# Nanobody swaps against a bacterial deoxyribonuclease I

The target is deoxyribonuclease I, a DNA-cleaving enzyme, from Gammaproteobacteria. The sequence used here may represent just one domain of it.

Target sequence: MDFKAKKVMPRPSIRGMIARTYFYMSKQYNLRLSRQDQQLYQAWNKTYPVQEWERQRNQRVACVMGRGNEFVGPVNLKSCS

The site includes the target's helical residues Phe23, Ser26, Lys27, Gln38, Gln39, Gln42 and Asn45, along with its loop residues Asn30, Leu31, Arg32, Glu70 and Phe71. The binder is a nanobody, numbered straight along its chain rather than by an antibody scheme, with binding loops CDR1, CDR2 and CDR3.

Starting nanobody: QVQLVESGGGLVQPGGSLRLSCAASRSLSDFLTMGWYRQAPGKERESVASHDHMTGTDYADSVKGRFTISRDNAKNTVYLQMNSLKPEDTAVYYCTTTLWTTTGKSWGQGTQVTVSS

Here is the predicted structure of the unmutated complex.
Amino acid sequence: MDFKAKKVMPRPSIRGMIARTYFYMSKQYNLRLSRQDQQLYQAWNKTYPVQEWERQRNQRVACVMGRGNEFVGPVNLKSCS
Amino acid sequence: QVQLVESGGGLVQPGGSLRLSCAASRSLSDFLTMGWYRQAPGKERESVASHDHMTGTDYADSVKGRFTISRDNAKNTVYLQMNSLKPEDTAVYYCTTTLWTTTGKSWGQGTQVTVSS
Repeated sequence: MDFKAKKVMPRPSIRGMIARTYFYMSKQYNLRLSRQDQQLYQAWNKTYPVQEWERQRNQRVACVMGRGNEFVGPVNLKSCS
Repeated sequence: QVQLVESGGGLVQPGGSLRLSCAASRSLSDFLTMGWYRQAPGKERESVASHDHMTGTDYADSVKGRFTISRDNAKNTVYLQMNSLKPEDTAVYYCTTTLWTTTGKSWGQGTQVTVSS
């Protein structure tokens, strides 16, 4: 999704997570991104680094889904049980 | 950081074949793009073959039908199969990659390919 072309920008607090979610979706499901979108998300990933709430969310999702988002960080599936 | 080591270059006669290898220091799944560039003496470096996860595989017009990029994920290795080689293919061949998460290309040291009768 090209947020700039639609002139709608998400809140800064979630931009990093949006970028990392698009990397995951593109890699896992071959979701296509323009080069401009790829560059935007690379910039957001750098500007808005992973915070603790996102790591915790990633771990919780991984426990339910069996895998997490590698672009956020590692997960511990053994600790789920 | 990414380290890339090319191998498989050498001297070959016109019409011959050669397979270049590029060993990566990390999983190939970390790369958004993987590709090969070449630089002949006195010329600028040019793209030969590339694979972009989102847009697919692309080749320079001068090598289409003769060169094939491929990979072995278990060995973390990218290949360039070069068939029907011509003297104009003589160059130093460089492996290059980009990561999903950051801009900028990583480059290997290069391997020499010489096509001469």

Every structure and binding outcome here is a computed prediction, and none has been measured. Each round makes one or two swaps in the parent sequence, the best design so far, and keeps them only if the prediction improves.

## Where the three loops meet the target

Round 1 makes L99Y and T103I in CDR3. Leu99 grazes the target's Gln42, and Thr103 packs against it. How does the variant bind compared with the parent sequence?

Result: It is predicted to bind more weakly. No reliable pose emerges, so neither the larger ring at 99 nor the lost hydroxyl at 103 can be singled out.

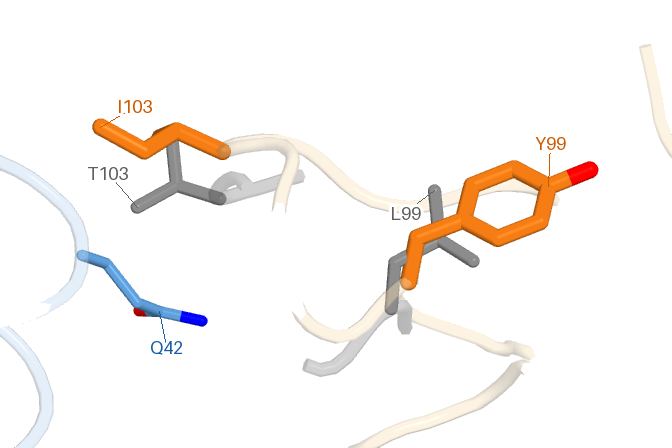
L99Y and T103I near target Gln42, with old side chains in gray, new ones in orange and target residues in blue. The close-ups each come from a single predicted structure, whose polar contacts are dashed; the description keeps to bonds found in a majority of the models.

Round 2 makes L32K in CDR1 and H53A in CDR2. Leu32 rests on the target's Gln38, while His53 packs against target Lys27 and hydrogen-bonds to target Asn30. Should this variant bind worse?

Result: Yes, it is expected to bind worse, and its placement is uncertain. Alanine cannot supply histidine's ring or side-chain hydrogen bond, a plausible cost, although the swaps are not tested separately.

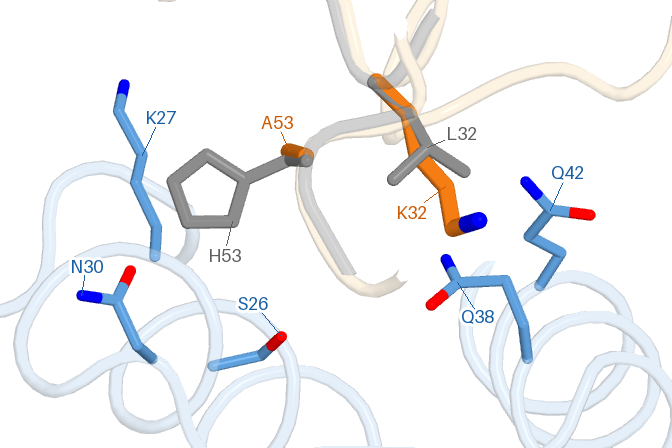
H53A and L32K, laid onto the earlier design's pose, near target Lys27, Asn30 and Gln38.

Round 3 makes M54I in CDR2 and T103D in CDR3. Met54 lightly touches the target's Ser26, Leu31, Arg32, Leu33 and Gln38, and Thr103 packs on target Gln42. How do these swaps alter the interaction?

Result: The predicted interaction is greatly enhanced, and both swaps enter the parent sequence. Ile54 packs on the target's Asn30, Leu31 and Arg32, and the binder's Asp52 gains a salt bridge to that arginine. Asp103 makes a backbone hydrogen bond with target Gln42, while the binder's Thr102 loses one. Closer seating of CDR2 may help, but the credit belongs to the pair.

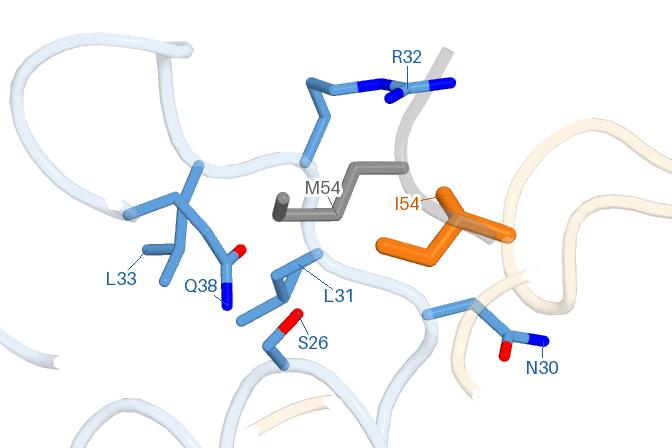
M54I beside target Asn30, Leu31 and Arg32.

## The flanks of the interface

Round 4 makes S29D in CDR1 and D52Q in CDR2. Ser29 has a backbone hydrogen bond with the target's Lys27, and Asp52 forms the salt bridge to target Arg32. Is this version a better binder?

Result: No, it is predicted to be a far poorer one, with no dependable pose. Neutral glutamine cannot form a salt bridge, and Asp29 puts a negative charge next to the binder's Asp30. Either could hurt.

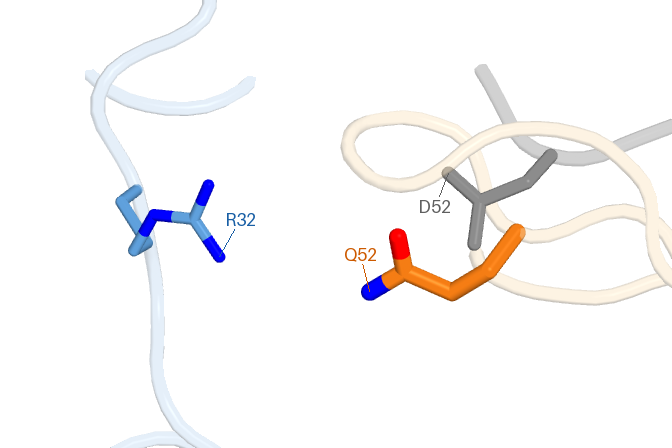
D52Q beside target Arg32.

Round 5 makes L99G alone, removing a side chain that only brushes the target's Gln42. Does this weaken the binder?

Result: Yes, predicted binding is much weaker, and the complex cannot be placed with confidence. So faint a contact does not explain the loss. Leucine may instead help hold CDR3 in shape, a role flexible glycine would fill poorly.

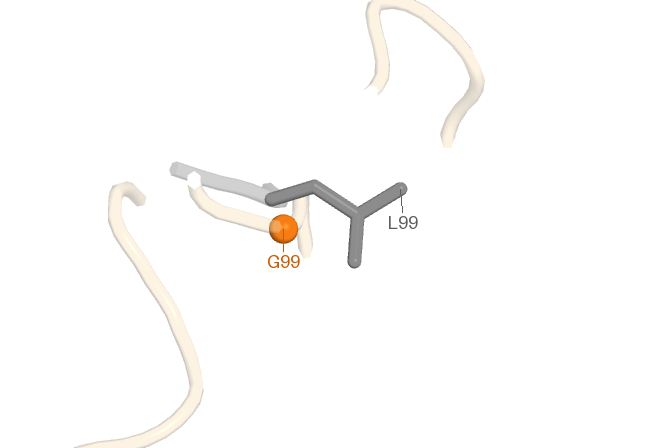
L99G, with no target residue close enough to be drawn.

Round 6 makes L99F and D103N. Leu99 skims the target's Gln42, with which Asp103 has a backbone hydrogen bond. How does the variant compare with the parent sequence?

Result: It is modelled as binding far more weakly, without a trustworthy pose. Phenylalanine adds bulk and asparagine removes a charge, and their effects cannot be separated here.

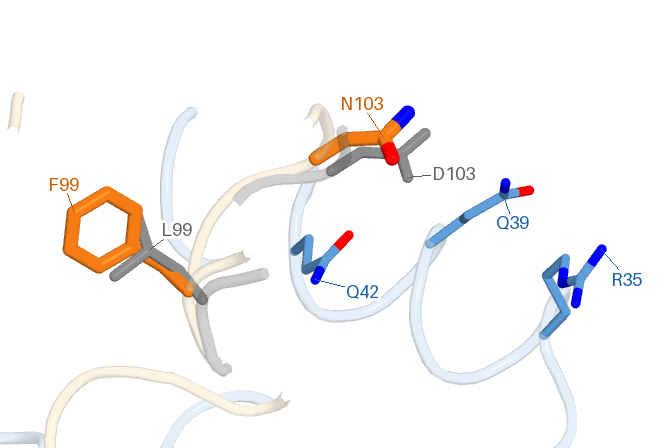
D103N and L99F, with target Arg35, Gln39 and Gln42.

Round 7 makes L99I, exchanging the leucine at the edge of target Gln42 for its isomer. Should binding suffer?

Result: Yes, it is expected to be far worse, and no convincing pose is found. Isoleucine matches leucine in size and greasiness but branches nearer the backbone, which suggests that exact shape matters at 99.

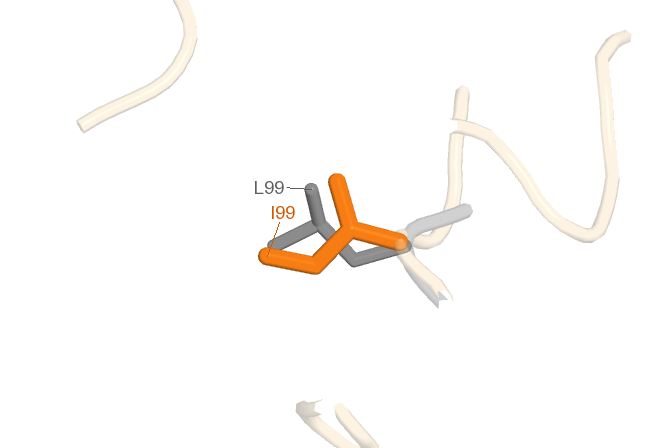
L99I, with no target residue within drawing range.

Round 8 makes S29K and T102N. Ser29 has its backbone hydrogen bond with target Lys27, and Thr102 in CDR3 makes glancing contact with target Gln42. What happens to the interaction?

Result: It is sharply diminished in the prediction, and the pose is unresolved. A lysine near the target's Lys27 could be repelled, though the change at 102 may also contribute.

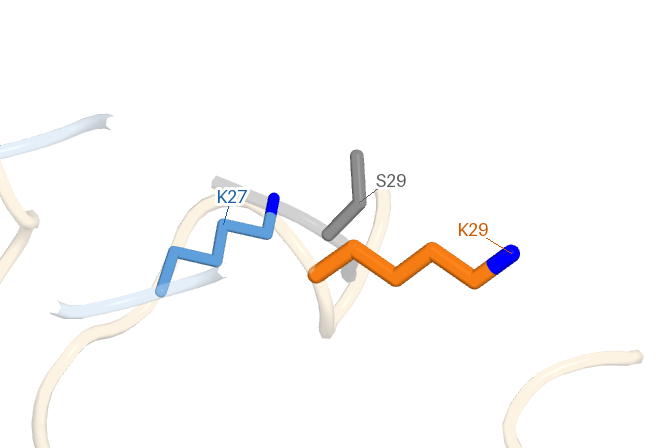
S29K beside target Lys27.

## CDR2 and the target's Asn30–Arg32 loop

Round 9 makes D58K, reversing the charge of a CDR2 residue that has no consistent contact with the target. Is this a better binder?

Result: Yes, it is predicted to be better, and D58K joins the parent sequence. Lys58 has no consistent target contact either, so the contacts leave the gain unexplained.

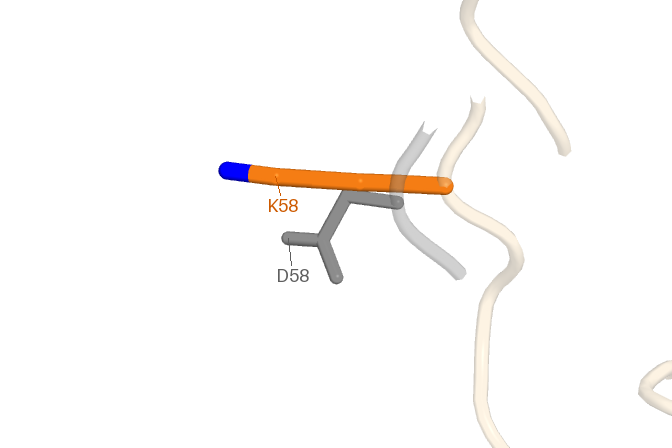
D58K, with no target residue near enough to be shown.

Round 10 makes I54M, restoring the original residue. Ile54 now packs against the target's Asn30 and Arg32. Does the swap make a weaker binder?

Result: Yes, a much weaker one by prediction. Met54 packs on target Leu31 and Arg32, the binder's Asp52 loses its salt bridge, and its Asp30 sits near the like-charged target Glu70. The longer, more flexible methionine probably seats CDR2 less well, which supports a role for M54I in round 3.

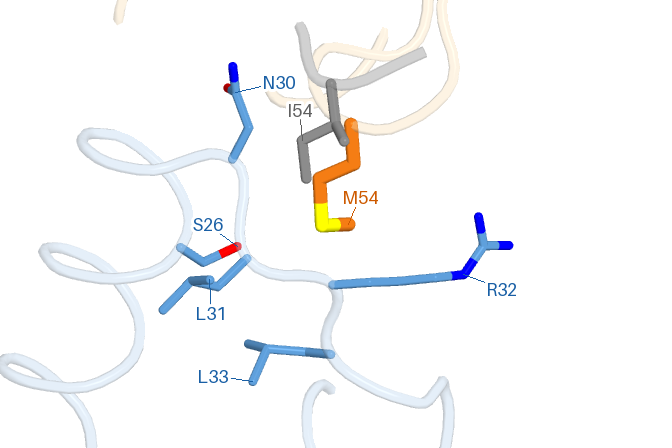
I54M beside target Asn30, Leu31 and Arg32.

Round 11 makes L32K and I54N. In the parent sequence, Leu32 just reaches the target's Arg32, and Ile54 packs on target Asn30 and Arg32. How does the variant bind by comparison?

Result: It is predicted to bind more tightly, and both swaps are carried forward. Lys32 packs on target Gln38. Asn54 hydrogen-bonds to the target's Ser26, including its backbone, and to Asn30, and makes a backbone hydrogen bond with target Arg32. An amide can both donate and accept hydrogen bonds, which plausibly suits this polar spot. The pair gains despite losing the binder's Asp52 salt bridge and the bond from its His53 to target Asn30. L32K also appears in round 2, so its own worth remains unclear.

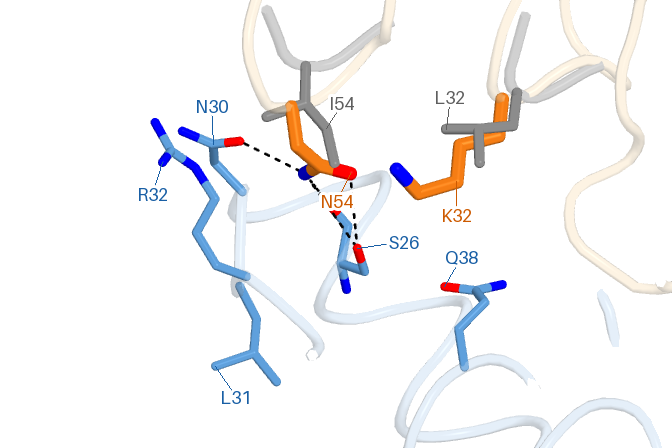
I54N and L32K among target Ser26, Asn30, Arg32 and Gln38.

Round 12 makes H53R and D103S. His53 now packs on target Lys27 and hydrogen-bonds to its backbone. Asp103 hydrogen-bonds to target Gln39 and keeps its backbone bond with target Gln42. Should this variant bind worse?

Result: Yes, it is expected to bind worse. Arg53 only grazes target Asn30, and Ser103 only grazes target Gln42. Both positions give up their hydrogen bonds, so both may contribute.

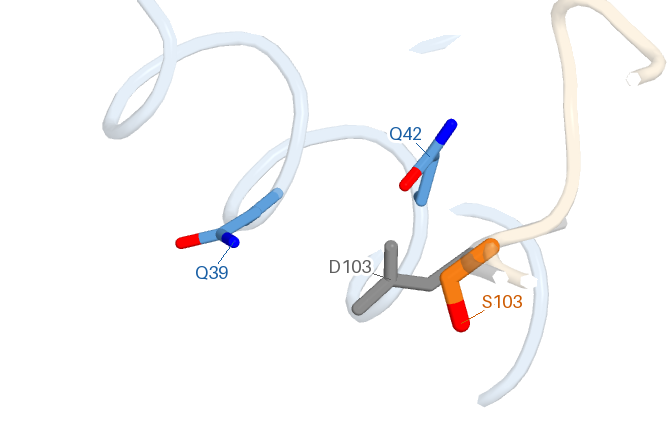
D103S beside target Gln39 and Gln42.

## CDR3 and the aromatic patch

Round 13 makes T101H and D103L. Thr101 packs against the target's Phe23 and Phe71, and Asp103 bonds with target Gln39 and Gln42. How is the interaction altered?

Result: The modelled interaction is greatly diminished. His101 still packs on both rings and adds a backbone hydrogen bond with target Asn45, while Leu103 merely packs on the glutamines. Trading polar bonds for a greasy side chain at 103 is a likely cost, though histidine may also fit poorly.

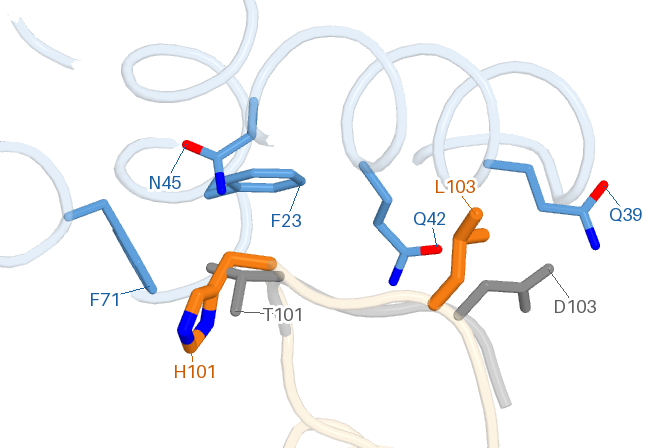
T101H and D103L with target Phe23, Gln39, Gln42, Asn45 and Phe71.

Round 14 makes L99Y and T101I. Leu99 brushes target Gln42, and Thr101 lies on target Phe23 and Phe71. Is this version the better binder?

Result: No, it is predicted to be far poorer. Tyr99 and Ile101 touch the same residues as before, so the contacts offer no explanation. The loss is consistent with the earlier sensitivity of position 99.

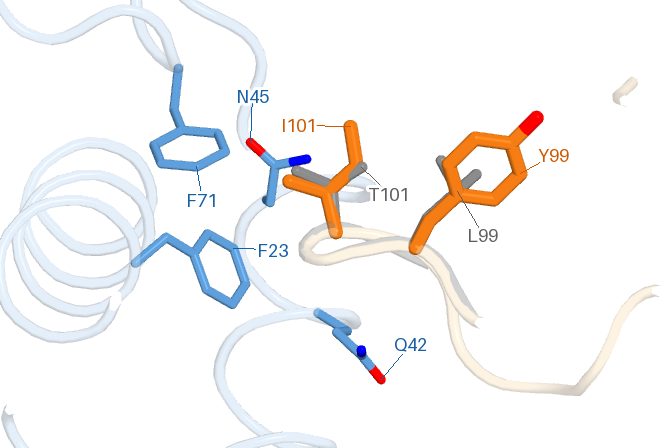
T101I and L99Y with target Phe23, Gln42, Asn45 and Phe71.

Round 15 makes W100I. Trp100 packs on the target's Ser26, Lys27 and Phe71 and has backbone hydrogen bonds with target Gln38 and Gln42. Does the swap weaken binding?

Result: Yes, predicted binding is much weaker, and no credible pose remains. Isoleucine is hydrophobic too, but it probably cannot cover the surface spanned by tryptophan's broad, flat ring.

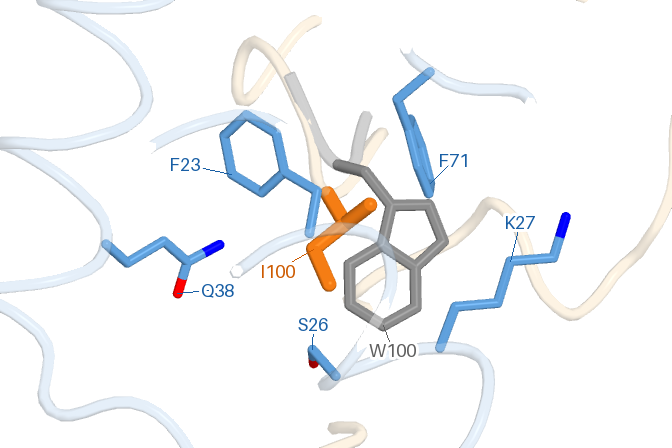
W100I among target Phe23, Ser26, Lys27, Gln38 and Phe71.

Round 16 makes N54S and T101M. Asn54 bonds with the target's Ser26, Asn30 and Arg32, and Thr101 packs on target Phe23 and Phe71. How does this variant compare?

Result: It is computed to bind far more weakly. Ser54 only skims target Ser26 and Arg32, perhaps being too short for asparagine's bonds. Met101 extends its packing to target Asn45, but the binder's Asp103 loses its bonds with target Gln39 and Gln42. Either swap could be responsible.

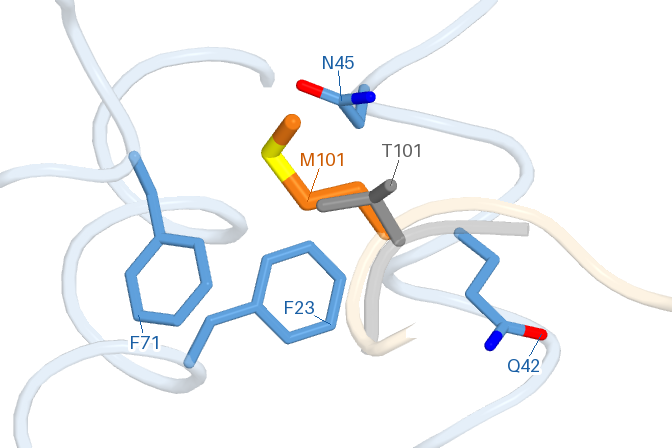
T101M with target Phe23, Gln42, Asn45 and Phe71.

## The polar contacts

Round 17 makes S29D and L99F. Ser29 has a backbone hydrogen bond with target Lys27, and Leu99 lightly touches target Gln42. Should the variant bind worse than the parent sequence?

Result: Yes, it is expected to be far worse. Both contacts persist, but the binder's Asp103 loses its hydrogen bond to target Gln39. A ring at 99 might shift CDR3, although Asp29 cannot be cleared.

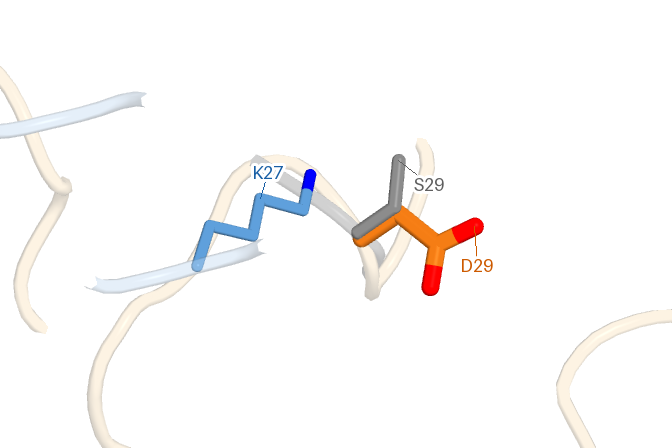
S29D beside target Lys27.

Round 18 makes N54M alone, replacing the amide that sits among the target's Ser26, Asn30 and Arg32. What does this do to the interaction?

Result: The predicted interaction is greatly diminished. Met54 packs on target Asn30 and Arg32 without hydrogen bonding, and the binder's His53 regains its bond to Asn30 without making up the loss. This suggests that asparagine's compact, polar side chain suits the position much better than a long, greasy one.

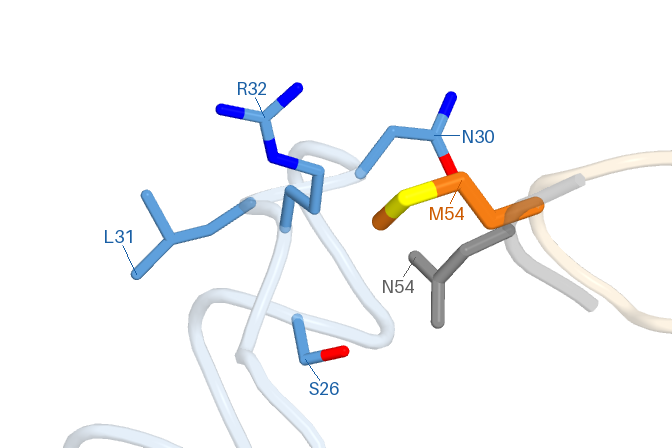
N54M among target Ser26, Asn30, Leu31 and Arg32.

Round 19 makes D103N and G104D. Asp103 bonds with target Gln39 and Gln42, while Gly104 has no lasting target contact. Is this a better binder?

Result: No, it is predicted to be poorer. Asn103 keeps the backbone bond with Gln42 but loses the bond to Gln39, and Asp104 finds no steady partner. Moving the charge along the loop apparently fails to replace it, and losing glycine's flexibility may also matter.

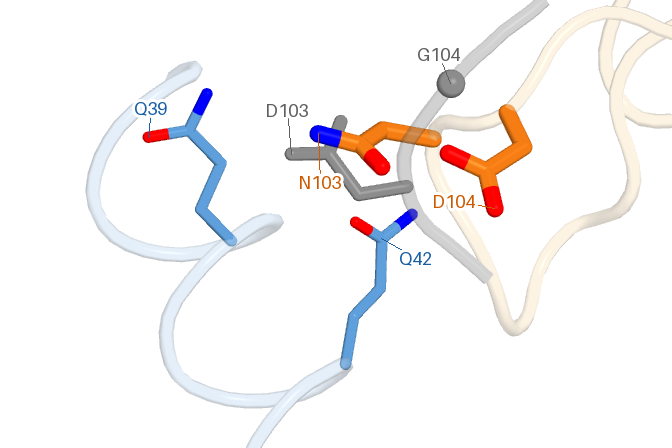
D103N and G104D near target Gln39 and Gln42.

## The whole interface

The best design overall comes from round 11 and differs from the start by L32K, M54N, D58K and T103D. It is predicted to bind far better than the starting nanobody, with a confidently modelled interface.

Final nanobody: QVQLVESGGGLVQPGGSLRLSCAASRSLSDFKTMGWYRQAPGKERESVASHDHNTGTKYADSVKGRFTISRDNAKNTVYLQMNSLKPEDTAVYYCTTTLWTTDGKSWGQGTQVTVSS

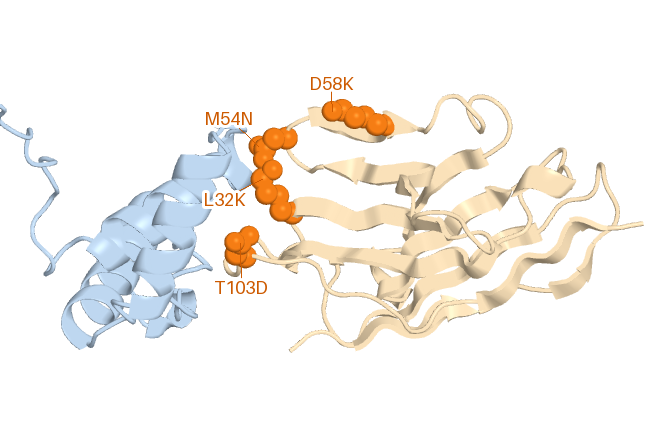
The final complex, with the target in pale blue, the binder in pale orange and side chains that differ from the start as orange spheres.

The predictions favor a broad aromatic side chain at binder position 100, with Trp100 covering the target's Ser26, Lys27 and Phe71. Beside it, small Thr101 lies on target Phe23 and Phe71. Larger residues at 101 bring no gain, though all are tested with a second swap.

Around this core, the favored contacts are largely polar. Asn54 bonds with the target's Ser26, Asn30 and Arg32, and Asp103 with its Gln39 and Gln42. His53 and Ser29 engage target Lys27, and Lys32 packs on target Gln38. The evidence for these residues, apart from Asn54, comes only from paired swaps. The binder's Asp30 remains near target Glu70, a possible repulsion that no swap at 30 tests.

The predictions also favor keeping Leu99 and Lys58, although they have little or no target contact. They argue most clearly against methionine at 54, isoleucine at 100 and replacing the leucine at 99, and more tentatively against a charge at 29 or giving up the aspartate at 103.